# Shaping a minibinder against a LAGLIDADG endonuclease

The target is a LAGLIDADG endonuclease from Haloarculaceae, or possibly one domain of it.

Target sequence: MTEQIDWRRAYIAGLVDNHAGVVVTIAKRAETSIGFGVQTECRIKLPAQESVDVLTAVSEEHDIAYRVKTNRDTTYDSYQFVTSRRGDVQEFLRLVQPYLTVRADAVELLCETIIPRLEAGDHRAKSSFLSLMQDIETFREQVGRANRSKYDLEFFENEWGMAPSD

The starting design is a 70-residue minibinder, and it has no well-defined place to sit on the target.

Starting sequence: MYLEDDDGVYYEVSRALLRRILRAIREGADLEDLYDIYRRYNGDSANAYAAVKAVLDYFWMNNLIPYEYA

A model of the two together, with the target as the first chain:
């Protein structure tokens, strides 16, 4: 059967391409073996309840966990849709992936390489973490120059006295 | 004022602190600089990571910074 165009997924893809933060964040985490953790996030800034309704309906239909944050202290209500658990981020982005343009390659790398590596535990040892950092830096380049974190490949090479080929 | 993090926890942030953080961002501060600013206002025991994240979210939602900074 010929697949119909899903207008809701195409609409959300337009928001992801243009009005979202899609990020992989590295933060200090004392409880991990290497002292650092890796977090994923997709966060979409929305101007209207009608856009929120599309996102929540699609997310509910696919059992994707999310939060909606509402800011009511401005002249207009504004909204933020957030999904952050890596399984939810992956599933959400995969739904819209066929309709993405600007961020298609970044989302593919995140969903098909980075998140699977996180599920395999590659962030739990220094050598695999450095290898994972190469993918994360490629992702950061593909999504844009947004990340100003000092936690890049060079930082960890210096911190651990290691090279990525190790 | 009170700003919510992604887990629904609220942080009290003064307008002076908001202005100081926003100025630092516009001057090119990195995240560690912002955590240090937060701690100077609220002490070392405060959860600077979550509170600064909530502040950056607030700024992004209000078009005061691009998302790229967070």
């Amino acid at each position: 059967m010929t697949e119909q165009i899903d207008w809701r997924r195409a609409y959300i893809a337009g928001l992801v391409d243009n009005h979202a933060g899609v990020v992989v964040t590295i933060a200090k985490r004392a409880e991990t073996s290497i002292g650092f953790g890796v977090q994923t996030e997709c966060r979409i800034k929305l101007p209207a309840q009608e856009s929120v309704d599309v996102l929540t309906a699609v997310s509910e239909e696919h059992d994707i966990a999310y939060r909606v944050k509402t800011n009511r202290d401005t002249t207009y209500d504004s909204y933020q849709f957030v999904t952050s658990r890596r399984g939810d981020v992956q599933e959400f982005l995969r739904l819209v992936q066929p309709y993405l343009t600007v961020r298609a390659d970044a989302v593919e790398l995140l969903c098909e390489t980075i998140i699977p590596r996180l599920e395999a535990g590659d962030h739990r040892a220094k050598s695999s973490f450095l290898s994972l950092m190469q993918d994360i830096e490629t992702f950061r380049e593909q999504v844009g120059r947004a990340n100003r974190s000092k936690y890049d490949l060079e930082f960890f090479e210096n911190e651990w006295g290691m090279a990525p080929s190790d | 004022m009170y700003l919510e993090d992604d887990d629904g926890v609220y942080y009290e942030v003064s307008r002076a602190l908001l202005r100081r953080i926003l100025r630092a961002i516009r001057e090119g501060a990195d995240l560690e600089d912002l955590y240090d600013i937060y701690r100077r206002y609220n002490g070392d025991s405060a959860n600077a990571y979550a509170a600064v994240k909530a502040v950056l979210d607030y700024f992004w939602m209000n078009n005061l910074i691009p998302y790229e900074y967070a």

All structures and effects described here are computed, so real binding may differ. Every mutation is in the binder, and each mutant is built on, and compared with, the best design so far.

## 1. D30Y

Asp30 lies in a binder loop, with no partners we can assign while the binder is unplaced. Tyrosine here is predicted to improve binding greatly, and this mutant becomes the best design so far.

The binder now docks, with Tyr30 against the target's Arg148, Ser149 and Lys150. Arginine and lysine have long aliphatic stems, which probably suit a broad ring better than a short carboxylate.

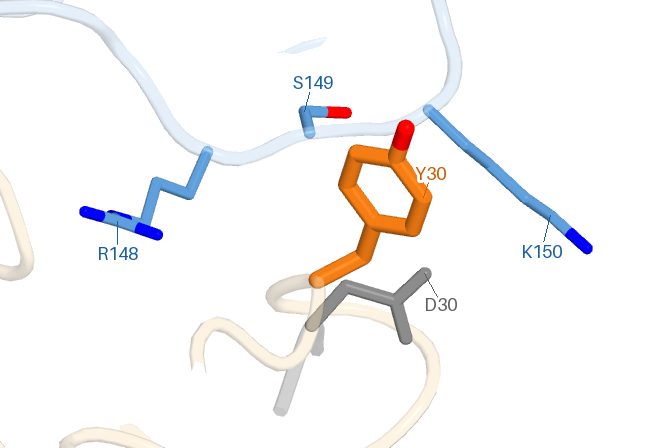
D30Y beside target Arg148, Ser149 and Lys150, with the old side chain gray, the new one orange and target residues blue. Throughout, dashed lines are the polar contacts of just the one model drawn; some don't hold up in repeat predictions, and the text doesn't count them.

## 2. M61Q + Y67D

Met61, on the third helix, rests against target Lys45, Asn71, Ser78, Tyr79 and Gln80. Tyr67, in the final loop, contacts target Gly21, Val23 and Arg145 and hydrogen-bonds to the Val22 backbone. Predicted binding hardly moves, and the pair is not kept.

Gln61 hydrogen-bonds to target Ser78, Gln80 and the Tyr79 backbone, while Asp67 forms a salt bridge with Arg145. The new polar bonds may just repay the lost packing.

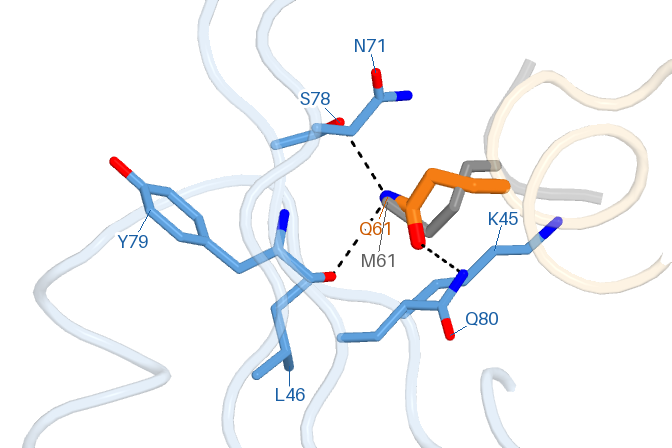
M61Q among target Lys45, Asn71, Ser78, Tyr79 and Gln80.

## 3. E32A + Y49D + P66R + Y69A

Glu32, on the second helix, lies along target Ser149, Lys150 and Tyr151, hydrogen-bonding to the first two. Tyr49, on the third, hydrogen-bonds to target Gln39. In the final loop, Pro66 has no lasting partner and Tyr69 leans on target Arg148. The combination is predicted to impair binding and is dropped.

Ala32 and Asp49 lose their contacts, while Arg66 and Ala69 only graze the target. Shortening three interface side chains is a plausible cause, though we cannot apportion the blame.

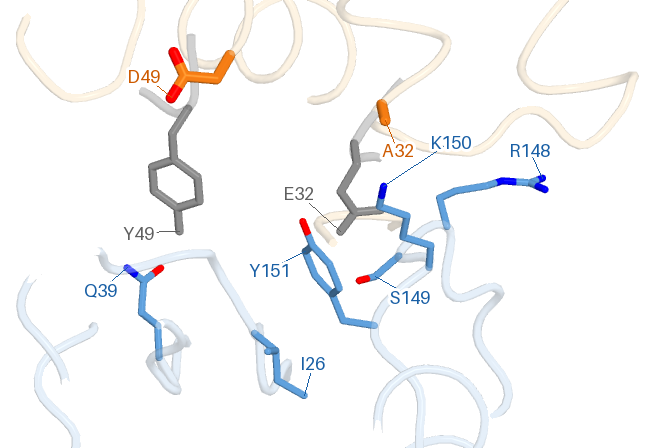
E32A and Y49D, with target Gln39, Ser149, Lys150 and Tyr151.

## 4. Y67D

This mutant replaces only Tyr67, the ring beside target Gly21, Val23 and Arg145. Binding is predicted to stay about level, so the tyrosine remains.

Asp67 makes just a backbone hydrogen bond to target Arg145. Apparently the ring's contacts are dispensable in this background.

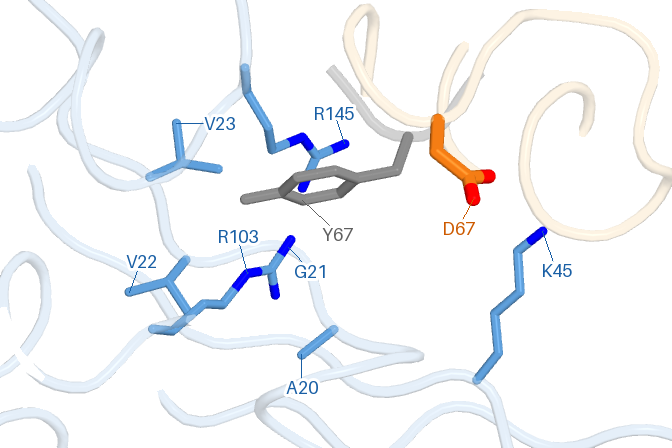
Y67D near target Gly21, Val22, Val23 and Arg145.

## 5. E4Q + E32K + Y67F + A70S

Glu4, on the first strand, forms a salt bridge with target Arg67. Glu32 holds the target's Ser149–Tyr151 stretch, Tyr67 hydrogen-bonds to the target's Val22 backbone, and the terminal Ala70 brushes target Val23 and Glu41. These mutations are predicted to impair binding, and none is retained.

The binder shifts. Gln4 moves to target Thr70 and Asn71, Phe67 to Ala146 and Arg148, and Ser70 to Asn147 and Ser149. Lys32 finds no partner, and binder Asp6 loses its salt bridge with target Arg43. Removing two acids and adding a base probably suits this positively charged surface poorly.

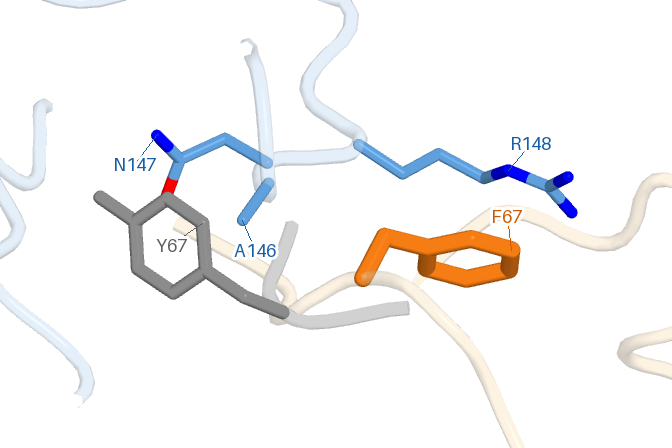
Y67F with target Ala146, Asn147 and Arg148, the old binder laid onto the new pose.

## 6. L3F + M61Q

Leu3, on the first strand, makes no lasting target contact, while Met61 lies against target Lys45, Asn71 and Ser78–Gln80. Together the mutations are predicted to improve binding, giving a new best design so far.

Phe3 also stays off the target. Gln61 again hydrogen-bonds to target Ser78, Gln80 and the Tyr79 backbone, and binder Asn62 gains a bond to target Asn71. An amide seems well matched to this polar patch, but M61Q brought no gain alongside Y67D, so Phe3 may contribute indirectly.

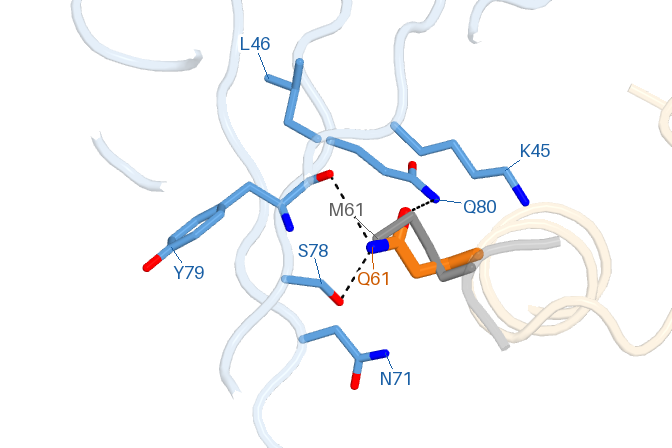
M61Q with target Asn71, Ser78, Tyr79 and Gln80.

## 7. E32A + E68I

Glu32 hydrogen-bonds to target Ser149 and the Lys150 backbone. Glu68, in the final loop, pairs backbone to backbone with target Arg148. The prediction is a severe impairment of binding, and both glutamates stay.

The binder no longer docks convincingly. Alanine cannot reproduce Glu32's side-chain bonds, and losing two negative charges beside a basic loop may compound the damage.

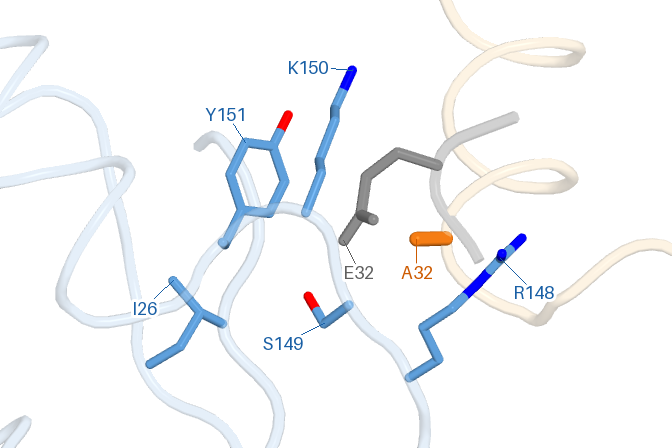
E32A beside target Ser149, Lys150 and Tyr151.

## 8. G8R + A29E + L31F + Q61M

Gly8, on the second strand, grazes target Arg67, and the loop residue Ala29 grazes Arg148. Leu31, on the second helix, shares a backbone hydrogen bond with target Arg148, and Gln61 bonds to the target's Ser78–Gln80 strand. This set is predicted to impair binding and is discarded.

Arg8 and Glu29 gain nothing, while Phe31 keeps the backbone bond and adds contact with target Arg148 and Ser149. Met61 fills its old site but forfeits the glutamine's hydrogen bonds, one possible reason for the decline.

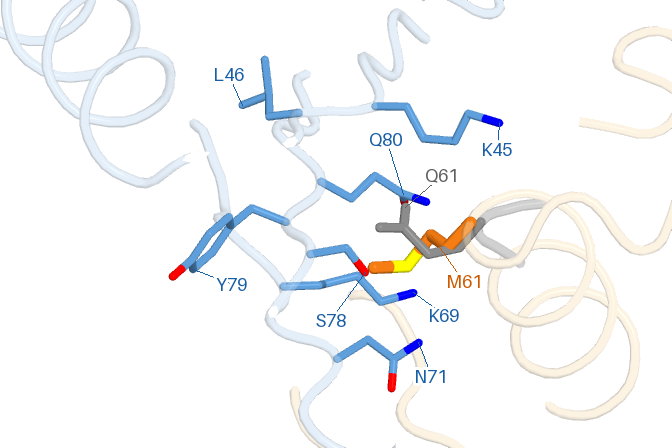
Q61M among target Asn71, Ser78, Tyr79 and Gln80.

## 9. E32Q + Y69M

Glu32 runs along target Ser149–Tyr151, and Tyr69 rests on target Arg148. Changing both is predicted to impair binding sharply, so neither mutation goes forward.

No reliable placement survives. Glutamine keeps glutamate's shape without its charge, which hints that the charge matters, although losing the ring at 69 could also be responsible.

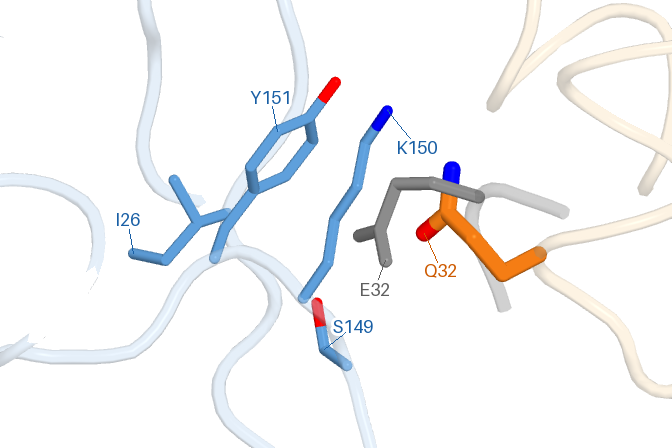
E32Q next to target Ser149, Lys150 and Tyr151.

## 10. Y49F

Tyr49 touches target Gln39 and hydrogen-bonds to it. Removing the hydroxyl leaves predicted binding essentially unchanged, and the mutation is not adopted.

Phe49 lies against target Ala27 and Gln39, while binder Glu68 loses its backbone bond to target Arg148. The ring seems sufficient at this position.

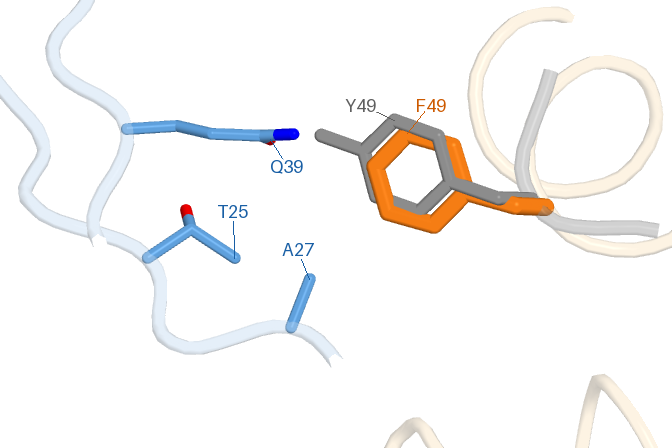
Y49F beside target Thr25, Ala27 and Gln39.

## 11. Y30D + Q61D

Tyr30 covers target Arg148–Lys150, and Gln61 bonds to target Ser78–Gln80. Two aspartates are predicted to impair binding badly and are rejected.

The binder is unplaced again, as it was when it last carried Asp30. Losing the ring could explain that by itself, so we learn little about Asp61. Evidently negative charge does not help everywhere along this basic loop.

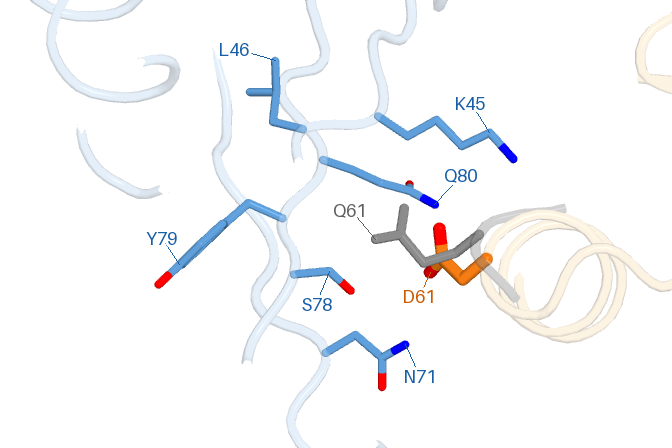
Q61D near target Asn71 and Ser78–Gln80, the mutant laid onto the earlier design's pose.

## 12. L31F + K53L

Leu31 makes its backbone bond to target Arg148. Lys53, on the third helix, forms a salt bridge with target Glu41, close to the like charge of Arg43. Here the model predicts a large impairment of binding, and the mutant is set aside.

Phe31 preserves the backbone bond, but Leu53 loses touch with the target. The binder's Glu4 also lets go of target Arg67, and its Tyr49 loses the bond to Gln39. Leaving target Glu41 without its lysine partner is a likely cost, though Phe31 is in both impaired mutants that tested it and cannot be cleared.

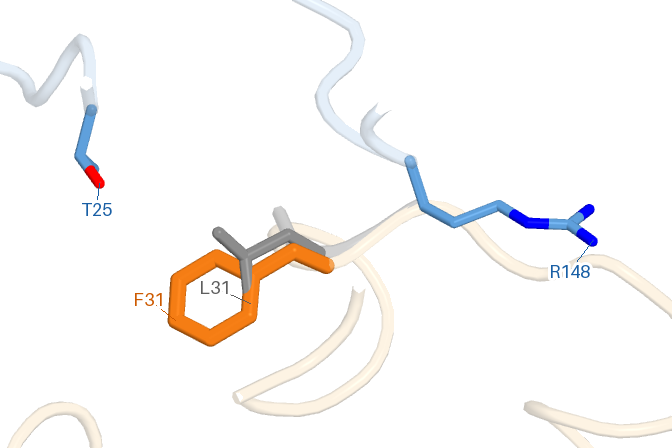
L31F with target Thr25 and Arg148.

## 13. D57S + Y67D

Asp57, on the third helix, forms salt bridges with target Arg43 and Lys69 but sits near the acidic Glu41. Tyr67 lies over target Ala20, Gly21 and Val23. This pair is predicted to improve binding and becomes the best design so far.

Ser57 hydrogen-bonds to target Lys69 and Gln80, and Asp67 bridges target Lys45 and Arg145. Serine may keep useful polar contacts while relieving repulsion from Glu41. Since Y67D alone was neutral earlier, it is tempting to credit Ser57, but the background differs and Asp67 now has two charged partners.

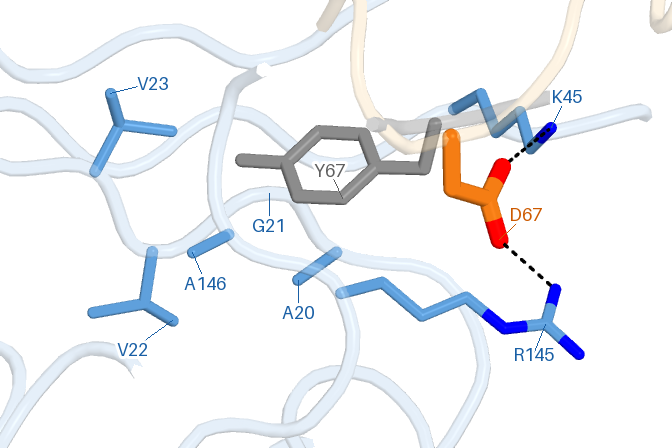
Y67D with target Ala20–Val23, Lys45 and Arg145.

## 14. E32N + S57E

Glu32 still grips target Ser149–Tyr151, and Ser57 bonds to target Lys69 and Gln80. The mutant is predicted to impair binding drastically and is not pursued.

Its position on the target becomes uncertain. Asn32 is shorter and uncharged, while Glu57 could restore the repulsion from target Glu41. Either might be to blame.

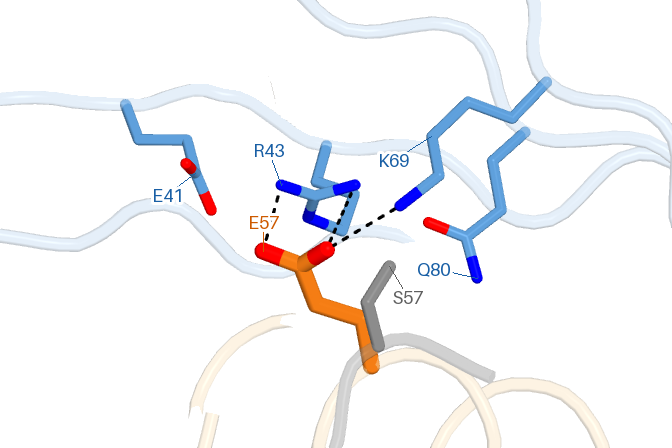
S57E among target Glu41, Arg43, Lys69 and Gln80.

## 15. D7H + Q61R

Asp7, in the turn between the binder's strands, only brushes target Arg67, while Gln61 bonds to target Ser78 and Gln80. Binding is predicted to be impaired, so both original residues stay.

His7 remains peripheral. Arg61 reaches toward target Asn71 and the Thr70 backbone, giving up the bonds to Ser78 and Gln80. It may be too long for that site, and the added positive charge may be unwelcome.

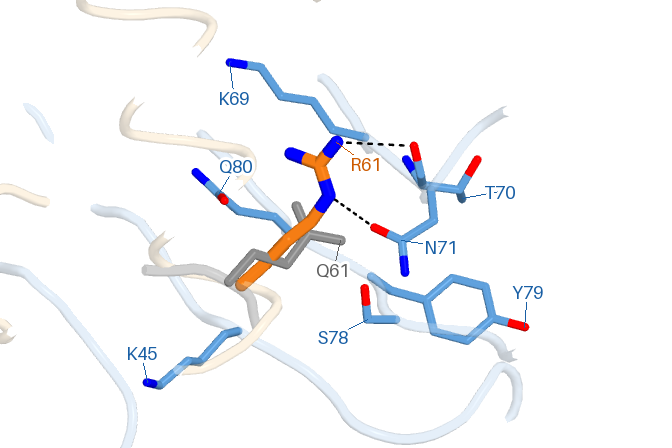
Q61R near target Thr70, Asn71, Ser78 and Gln80.

## 16. V9E + L18I + I25V + Y49F

Val9, on the second strand, and Leu18 and Ile25, on the first helix, have no persistent target contacts. Tyr49 lies on target Thr25 and Ala27 and hydrogen-bonds to Gln39. The four mutations are predicted to improve binding and are carried forward.

Phe49 contacts all three of those target residues, while the other new side chains stay off the interface. Hydrogen bonds appear from binder Ser57, Gln61 and Ala70 to target Arg43, Lys69 and Asn147, respectively. Y49F alone was neutral earlier, and the contacts do not reveal which mutation helps.

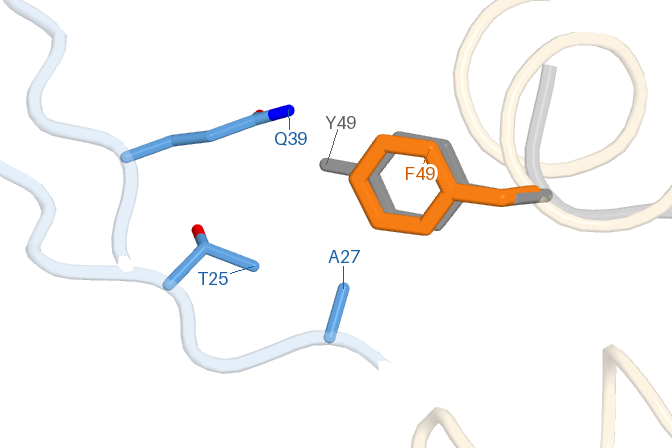
Y49F against target Thr25, Ala27 and Gln39.

## 17. D7N

Asp7 makes only glancing contact with target Arg67. Asparagine is predicted to make little difference to binding, and Asp7 is retained.

Asn7 is equally marginal, suggesting that this charge contributes little.

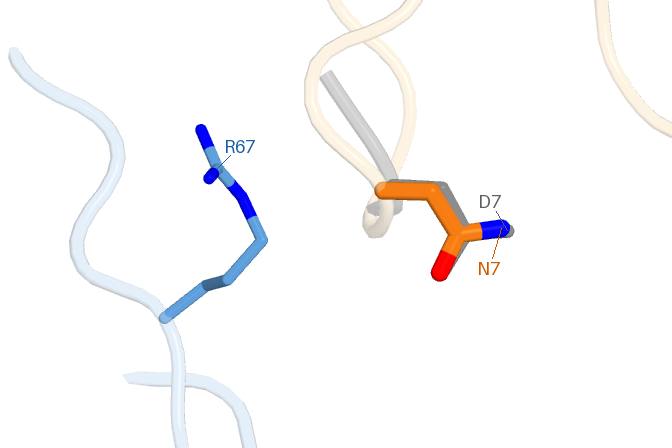
D7N beside target Arg67.

## What this target wants from a binder

The best design overall is mutant 16, which carries L3F + V9E + L18I + I25V + D30Y + Y49F + D57S + M61Q + Y67D. It has a confidently modelled interface and is predicted to bind far better than the starting design.

Final sequence: MYFEDDDGEYYEVSRALIRRILRAVREGAYLEDLYDIYRRYNGDSANAFAAVKAVLSYFWQNNLIPDEYA

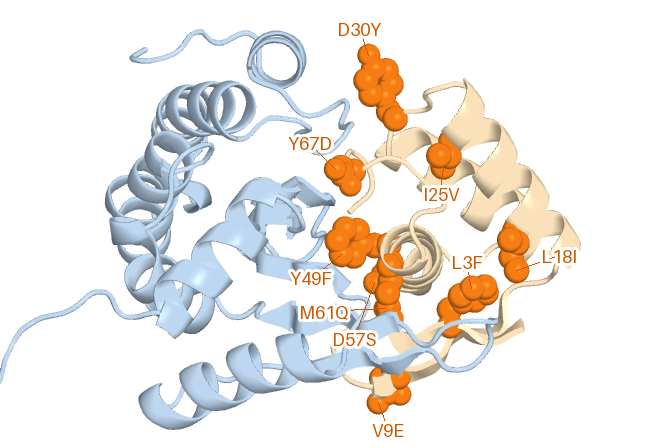
The final complex, with the target pale blue, the binder pale orange and side chains that differ from the start as orange spheres.

At the target's Arg148–Tyr151 loop, the predictions favor tyrosine at binder position 30, the only mutation shown to give a large gain by itself. They also favor Glu32: every mutant replacing it fared worse, although always with other mutations present. Binder Asp33 pairs with target Lys150, and Tyr69 rests on Arg148.

Across the target's strands, the predictions favor an aromatic ring at binder position 49, a lysine at 53 facing target Glu41, a small neutral hydrogen-bonding residue at 57 and a glutamine at 61. Binder Trp60, never varied, lies against target Ala20, Arg43–Lys45 and Gln80. Acids at binder positions 4, 6 and 67 meet the target's arginines and lysines, though tyrosine also serves at 67.

The predictions argue against losing the ring at 30 and, less cleanly, against removing the charges at 32 or 53, placing an acid at 57 near target Glu41, or putting phenylalanine at 31 or arginine at 61.